Interviewer: What is the target, and where does the binder sit?

Designer: It is an aminoglycoside phosphotransferase from Pseudomonadota, possibly just one domain. The binder, a nanobody, covers part of a helix, a little strand surface and several loops. All structures and binding effects here are computed, not measured.

Interviewer: The target sequence is: MAEWPRGWWPIENLDHRRAFREELEAEVGAGHLLKGMALDAIARRDGSDDYLFAAEDGRVAEVRLTFGNHPERPPWPEAVLYESLEAWRRSRRGDMQN

The starting nanobody, numbered sequentially rather than by an antibody scheme, is: QVQLVESGGGLVQAGGSLRLSCGASGTSVRFRPAGWYRQASGKQRELVASILTSGTLLYADSVKGRFTISRDNAKNTVYLQMNSLKPEDTAVYYCKASVRARGKPAQYWGQGTQVTVSS

Here is the predicted structure of the unmutated complex.
Amino acid sequence: MAEWPRGWWPIENLDHRRAFREELEAEVGAGHLLKGMALDAIARRDGSDDYLFAAEDGRVAEVRLTFGNHPERPPWPEAVLYESLEAWRRSRRGDMQN
Amino acid sequence: QVQLVESGGGLVQAGGSLRLSCGASGTSVRFRPAGWYRQASGKQRELVASILTSGTLLYADSVKGRFTISRDNAKNTVYLQMNSLKPEDTAVYYCKASVRARGKPAQYWGQGTQVTVSS
């Protein structure tokens, strides 16, 4: 019963989740669409720097982290914000059927 | 043009140690973050250890306390010291590096080095 798209894995280690949240916070600069959002790392894409972050209000963001550990100039880190986890899963429908 | 080259793999008996090295060519490669992944036959590639740009070290639960990741910036080299090796550590080990925080982000993988732990 896999609820994750192909190639995506949940992040269950709490130290790992904290580390990725802190990296996102370091990268998000003024003017970024994620600025001011409290986000938690919930999944990672195998073989890439893509991560899924969740907000308490139910929105999720797919983010390609740079791992620069400093504010980035927009559009980096590149991010797509979804209204919900289900909306994100729908955007990955082809990956879920494989 | 960036190339990552792993070395140090081989055959070792359970309980033994190996030290893997990952070197990079190209001036745009920074080993921050840098990491080691492994793939056992028939399984998906998994994270083994990583050094984040912040200096934070991440380890898979299965290797914590036995493996140590480190970096030598002068040599632009990342190491994985593997102690107390077990047969379940048998896999192809890959080095991964991410490049350029202020330019277009990209990631690079090495071609892998085989580690075989016999009982």

Binder Tyr59 in CDR2 hydrogen-bonds through its backbone to target His16, and Pro105 in CDR3 rests against target Thr66 and Trp76. How does p.Tyr59Asp with p.Pro105Val alter recognition?

Designer: Predicted recognition worsens, so the start remains our reference, the best design so far. No reliable pose emerges. Losing proline may loosen CDR3, but either swap could be responsible.

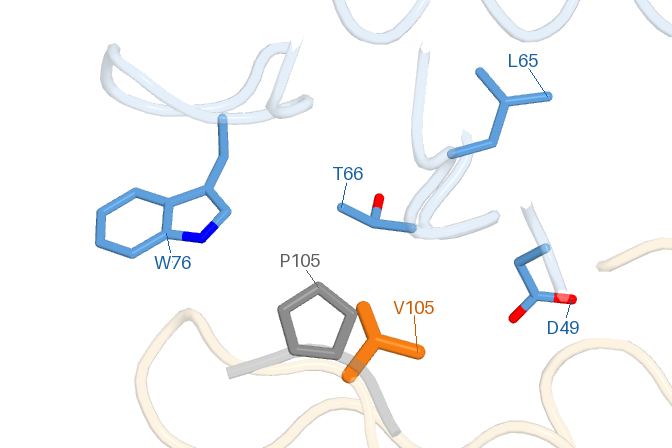
The p.Pro105Val swap, old side chain gray and new orange, with target Asp49, Leu65, Thr66 and Trp76 in blue. Here and below, any dashes link polar atoms that lie close in one sampled model; the description keeps to bonds found in a majority of the models.

Interviewer: Binder Thr53 in CDR2 hydrogen-bonds to the target's Phe67 backbone and touches its Asn69, while Ala101 in CDR3 has no lasting contact. With p.Thr53Ser and p.Ala101Leu, is the binder less sticky?

Designer: No, it is predicted to be about equally sticky, and neither swap is kept. Serine retains the bond, plausibly through the shared hydroxyl, but loses target Asn69. Leucine finds no partner.

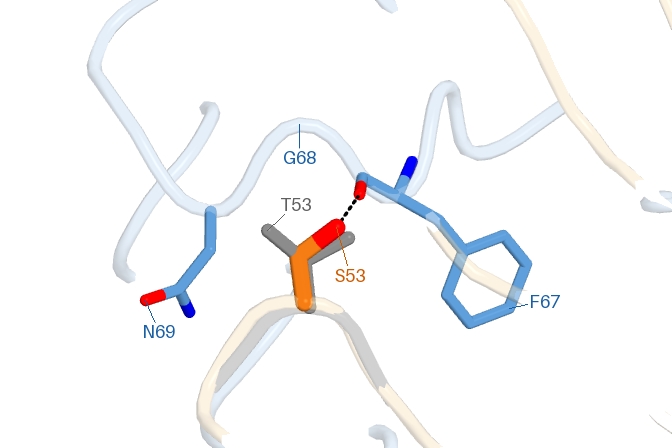
The p.Thr53Ser swap beside target Phe67, Gly68 and Asn69.

Interviewer: At that same threonine, what affinity change is expected for p.Thr53Asn?

Designer: None to speak of, so threonine stays. Asparagine also bonds to the target's Phe67 backbone without touching Asn69, suggesting that several small polar residues serve equally.

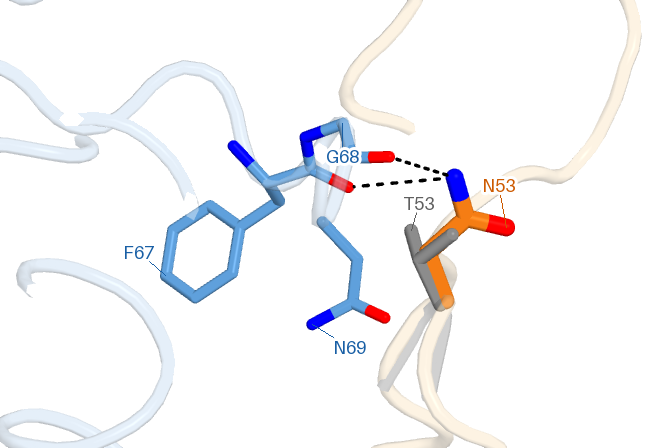
The p.Thr53Asn swap beside target Phe67, Gly68 and Asn69.

Interviewer: Binder Leu52 in CDR2 leans on target Phe67. Is the p.Leu52Trp variant worse at binding than the reference?

Designer: No, it is predicted to be better and becomes the reference. Tryptophan keeps target Phe67 and reaches Ala19, Phe20 and Glu23 on the helix. Its broad ring probably helps by bridging loop and helix.

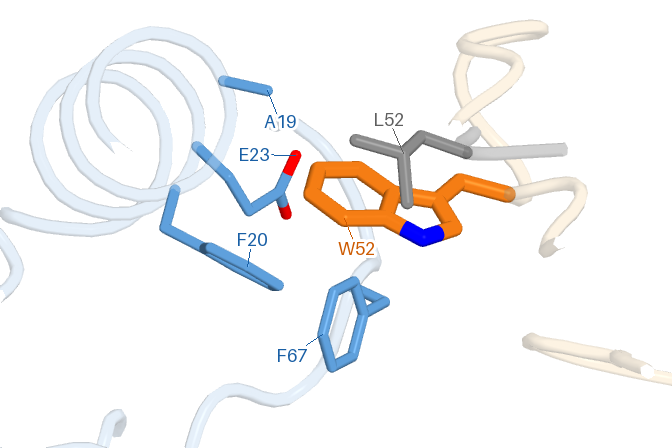
The p.Leu52Trp swap with target Ala19, Phe20, Glu23 and Phe67.

Interviewer: Binder Pro33 in CDR1 also touches target Phe67, and Tyr59 has its backbone bond to target His16. Is p.Pro33Glu with p.Tyr59Met likely to strengthen binding?

Designer: Yes, the prediction says so, and both carry forward. Those contacts persist, although the glutamate sits near target Asp49, a like charge. Binder Arg45 gains a salt bridge to target Asp46, and binder Gln107 moves its hydrogen bond from target Asp49 to the Gly47 backbone. Those shifts may help, but neither swap can be credited alone.

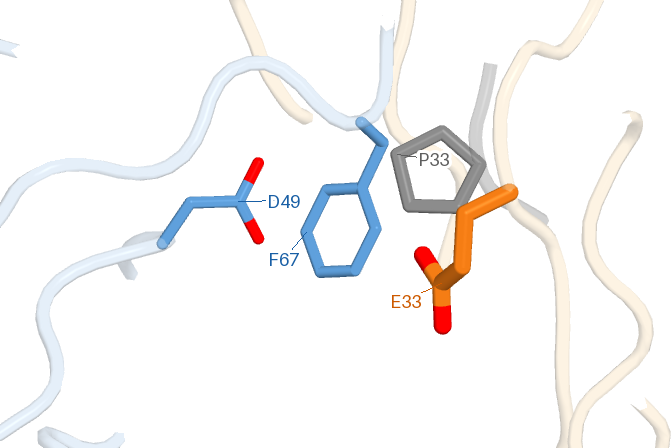
The p.Pro33Glu swap with target Asp49 and Phe67.

Interviewer: Binder Ala106 in CDR3 makes no stable contact. How does p.Ala106Glu alter recognition?

Designer: Modelled recognition is essentially unchanged, and alanine stays. Glutamate doesn't engage the target either, so its charge probably matters little.

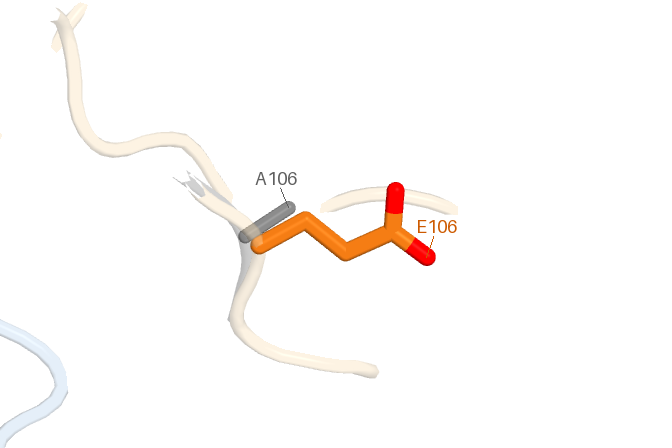
The p.Ala106Glu swap, with no target residue close enough to draw.

Interviewer: Binder Leu58 in CDR2 lies against target His16 and Phe20, and Arg100 in CDR3 forms a salt bridge with target Glu72. Do p.Leu58Phe and p.Arg100Lys together make the binder less sticky?

Designer: Yes, far less sticky in the prediction, so both are dropped. The variant cannot be placed with confidence. The ring might crowd the helix, or the shorter lysine might bridge poorly; this pair cannot separate them.

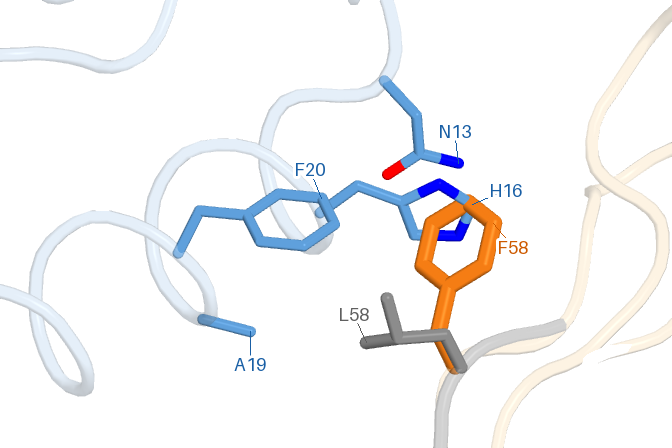
The p.Leu58Phe swap laid onto the reference pose, with target Asn13, His16, Ala19 and Phe20.

Interviewer: Binder Gln107 in CDR3 bonds to the target's Gly47 backbone and touches its Ser48. What affinity change is expected for p.Gln107Ser?

Designer: A predicted increase, making this the reference. Serine only grazes target Asp49, but the binder's framework Trp109 now hydrogen-bonds to that Gly47 backbone. A smaller side chain may let its neighbour settle against the loop.

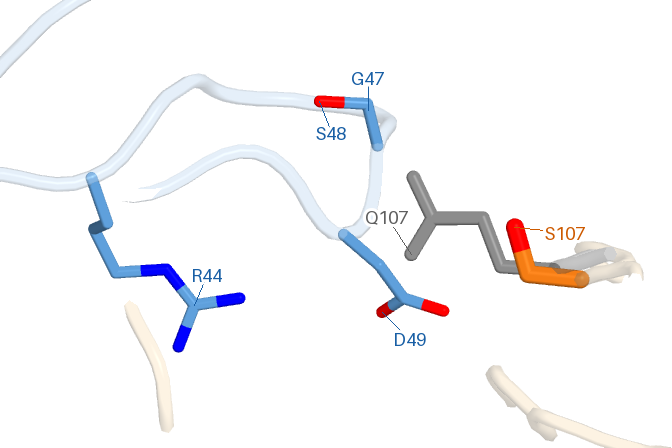
The p.Gln107Ser swap with target Arg44, Gly47, Ser48 and Asp49.

Interviewer: Binder Leu58 still meets target His16 and Phe20. Does a variant with p.Leu58Phe alone bind worse than the reference?

Designer: Yes, it is computed to be far worse, with no dependable pose, so leucine stays. This swap is damaging by itself, probably because a rigid ring fits badly against the helix here. The earlier lysine's effect remains unknown.

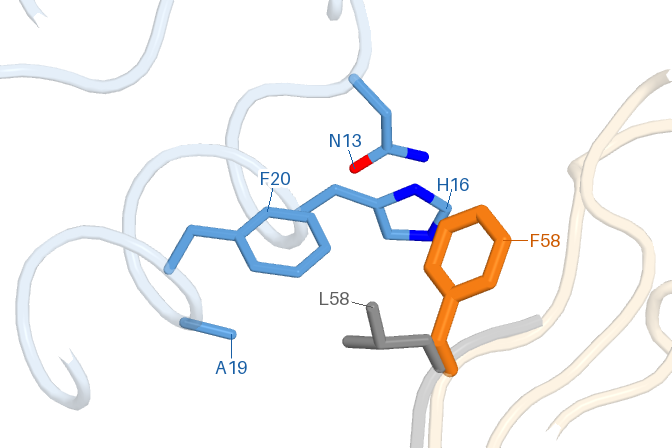
The lone p.Leu58Phe swap laid onto the reference pose, with target Asn13, His16, Ala19 and Phe20.

Interviewer: Binder Lys96 in CDR3 makes a salt bridge with target Asp49. Is p.Lys96Tyr likely to strengthen binding?

Designer: No, it is predicted to weaken binding greatly, and lysine stays. No convincing complex forms. Bulky, neutral tyrosine cannot balance the aspartate's charge, which may matter especially with binder Glu33 nearby.

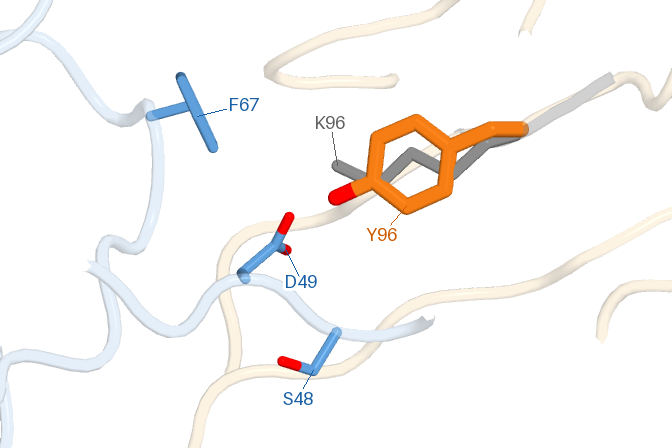
The p.Lys96Tyr swap laid onto the reference pose, with target Ser48, Asp49 and Phe67.

Interviewer: Binder Trp52 spans target Ala19, Phe20, Glu23 and Phe67. How does p.Trp52Met alter recognition?

Designer: Predicted recognition is about the same, so tryptophan remains. Methionine reaches the same residues, while nearby loop contacts rearrange. A long hydrophobic chain apparently does as well as a ring.

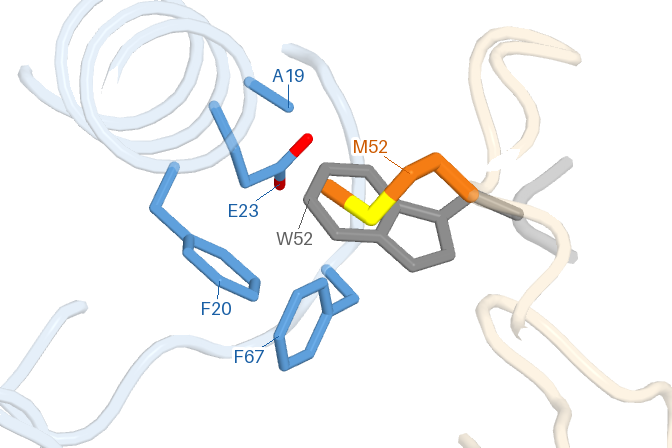
The p.Trp52Met swap with target Ala19, Phe20, Glu23 and Phe67.

Interviewer: Binder Ala101 still lacks a steady partner. With p.Ala101Leu alone, is the binder less sticky?

Designer: No, it is modelled as similarly sticky, and the reference stands. Leucine again makes no lasting contact, so it presumably buries nothing useful.

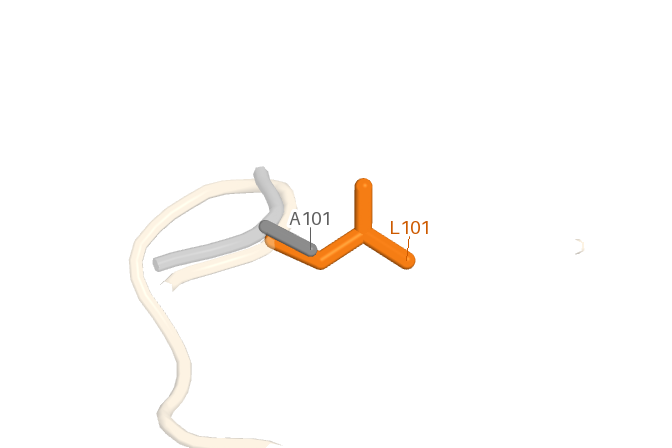
The p.Ala101Leu swap, with no target residue near enough to show.

Interviewer: Binder Thr53 now has no steady contact, and Met59 bonds through its backbone to target His16. What affinity change is expected for p.Thr53Lys with p.Met59Tyr?

Designer: A computed increase, and both enter the reference. Lysine lies against target Gly68 and hydrogen-bonds to its backbone, while the restored tyrosine keeps the bond to target His16. The new loop contact is a plausible cause, though the swaps aren't separated.

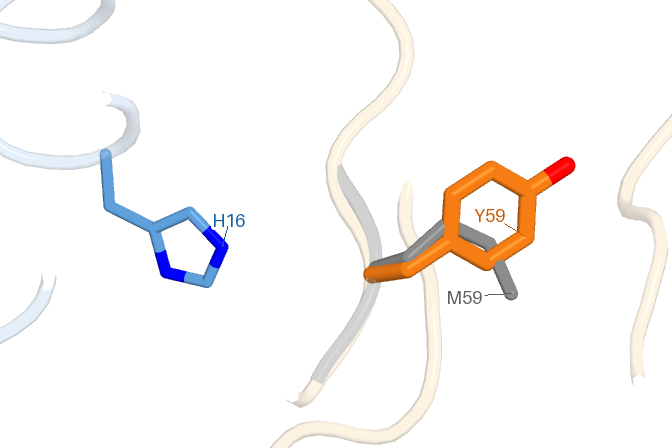
The p.Met59Tyr swap with target His16.

Interviewer: Binder Arg32 in CDR1 bonds to the target's Thr66 backbone, touches its Phe67 and Gly68, and pairs with its Glu72. Binder Trp52 still bridges helix and loop. Does p.Arg32Gln with p.Trp52Leu bind worse than the reference?

Designer: No, it is predicted to be roughly equivalent, and neither is kept. Both new residues touch only target Phe67. Gains elsewhere, including binder Lys53 against target Asn69, may compensate, but the contacts don't fully explain this tolerance.

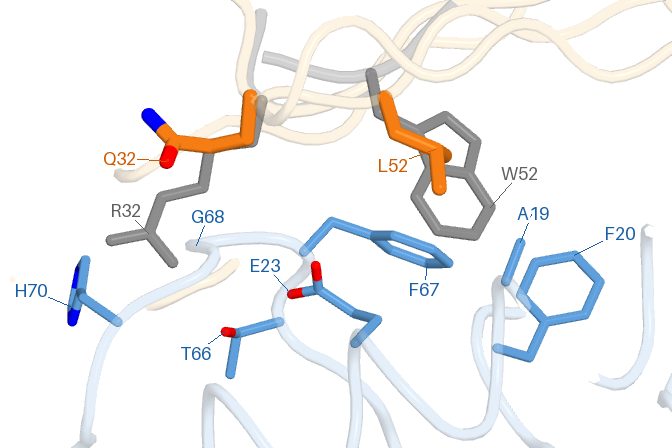
The p.Arg32Gln and p.Trp52Leu swaps with target Ala19, Phe20, Glu23, Thr66, Phe67, Gly68 and His70.

Interviewer: Binder Glu33 touches the target's Phe67 near its Asp49, and Gly103 in CDR3 just brushes target Trp76. Is p.Glu33Trp with p.Gly103Trp likely to strengthen binding?

Designer: No, predicted binding is much weaker, so both are discarded. The like-charge pairing disappears, but neither tryptophan gains a partner. Binder Leu58 loses target Phe20, and binder Tyr59 loses its bond to target His16. Bulk at either position may shift the binder along the helix.

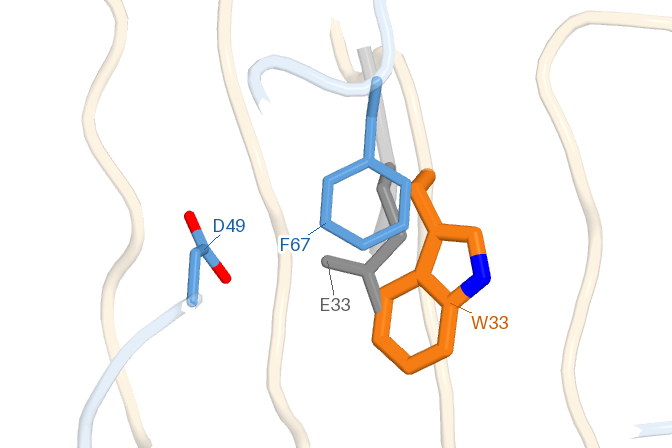
The p.Glu33Trp swap with target Asp49 and Phe67.

Interviewer: Binder Ser54 in CDR2 sits against target Asn69. How does p.Ser54Val alter recognition?

Designer: Predicted recognition worsens sharply, and serine stays. Valine holds no steady contact. Other variants lose the Asn69 contact harmlessly, so that alone is no explanation; branched valine may distort the binder's loop.

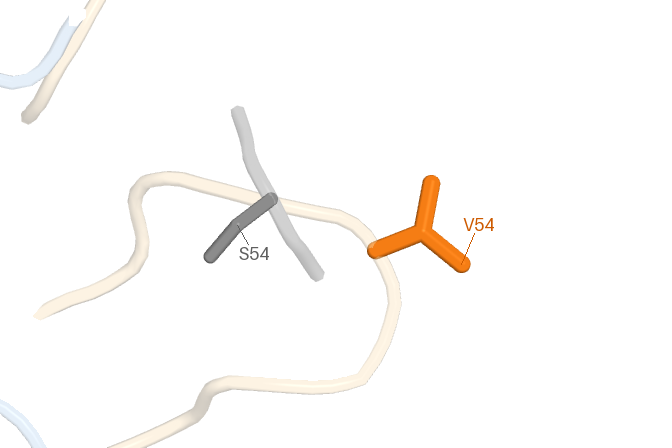
The p.Ser54Val swap, with the old binder laid onto the new pose and no target residue close enough to draw.

Interviewer: Which design is best overall?

Designer: The one carrying p.Pro33Glu, p.Leu52Trp, p.Thr53Lys and p.Gln107Ser. It is predicted to bind far better than the start, with a confidently modelled interface.

Its sequence is: QVQLVESGGGLVQAGGSLRLSCGASGTSVRFREAGWYRQASGKQRELVASIWKSGTLLYADSVKGRFTISRDNAKNTVYLQMNSLKPEDTAVYYCKASVRARGKPASYWGQGTQVTVSS

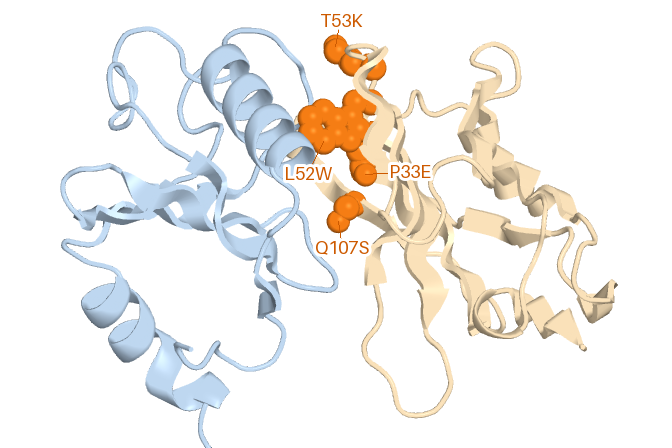
The final complex, target pale blue and binder pale orange, with side chains that differ from the start as orange spheres.

Interviewer: What does this target want from a binder?

Designer: The predictions favor hydrophobic cover over the target's helix and Phe67: leucine at binder position 58, and tryptophan or methionine at 52, although leucine there holds up in a later pairing. Beside the target's Gly68 and Asn69, they favor binder Lys53, introduced alongside Tyr59, and a small Ser54.

At the target's acidic loop, they favor positive binder Lys96 facing target Asp49, and a small Ser107 beside Trp109. Binder Arg45 and Arg100 add salt bridges to target Asp46 and Glu72, though their individual worth is untested.

In the binder, they argue against phenylalanine at 58, tyrosine at 96, valine at 54, paired tryptophans at 33 and 103, and Asp59 combined with Val105. The swaps at 101 and 106, which don't engage the target, bring no predicted gain.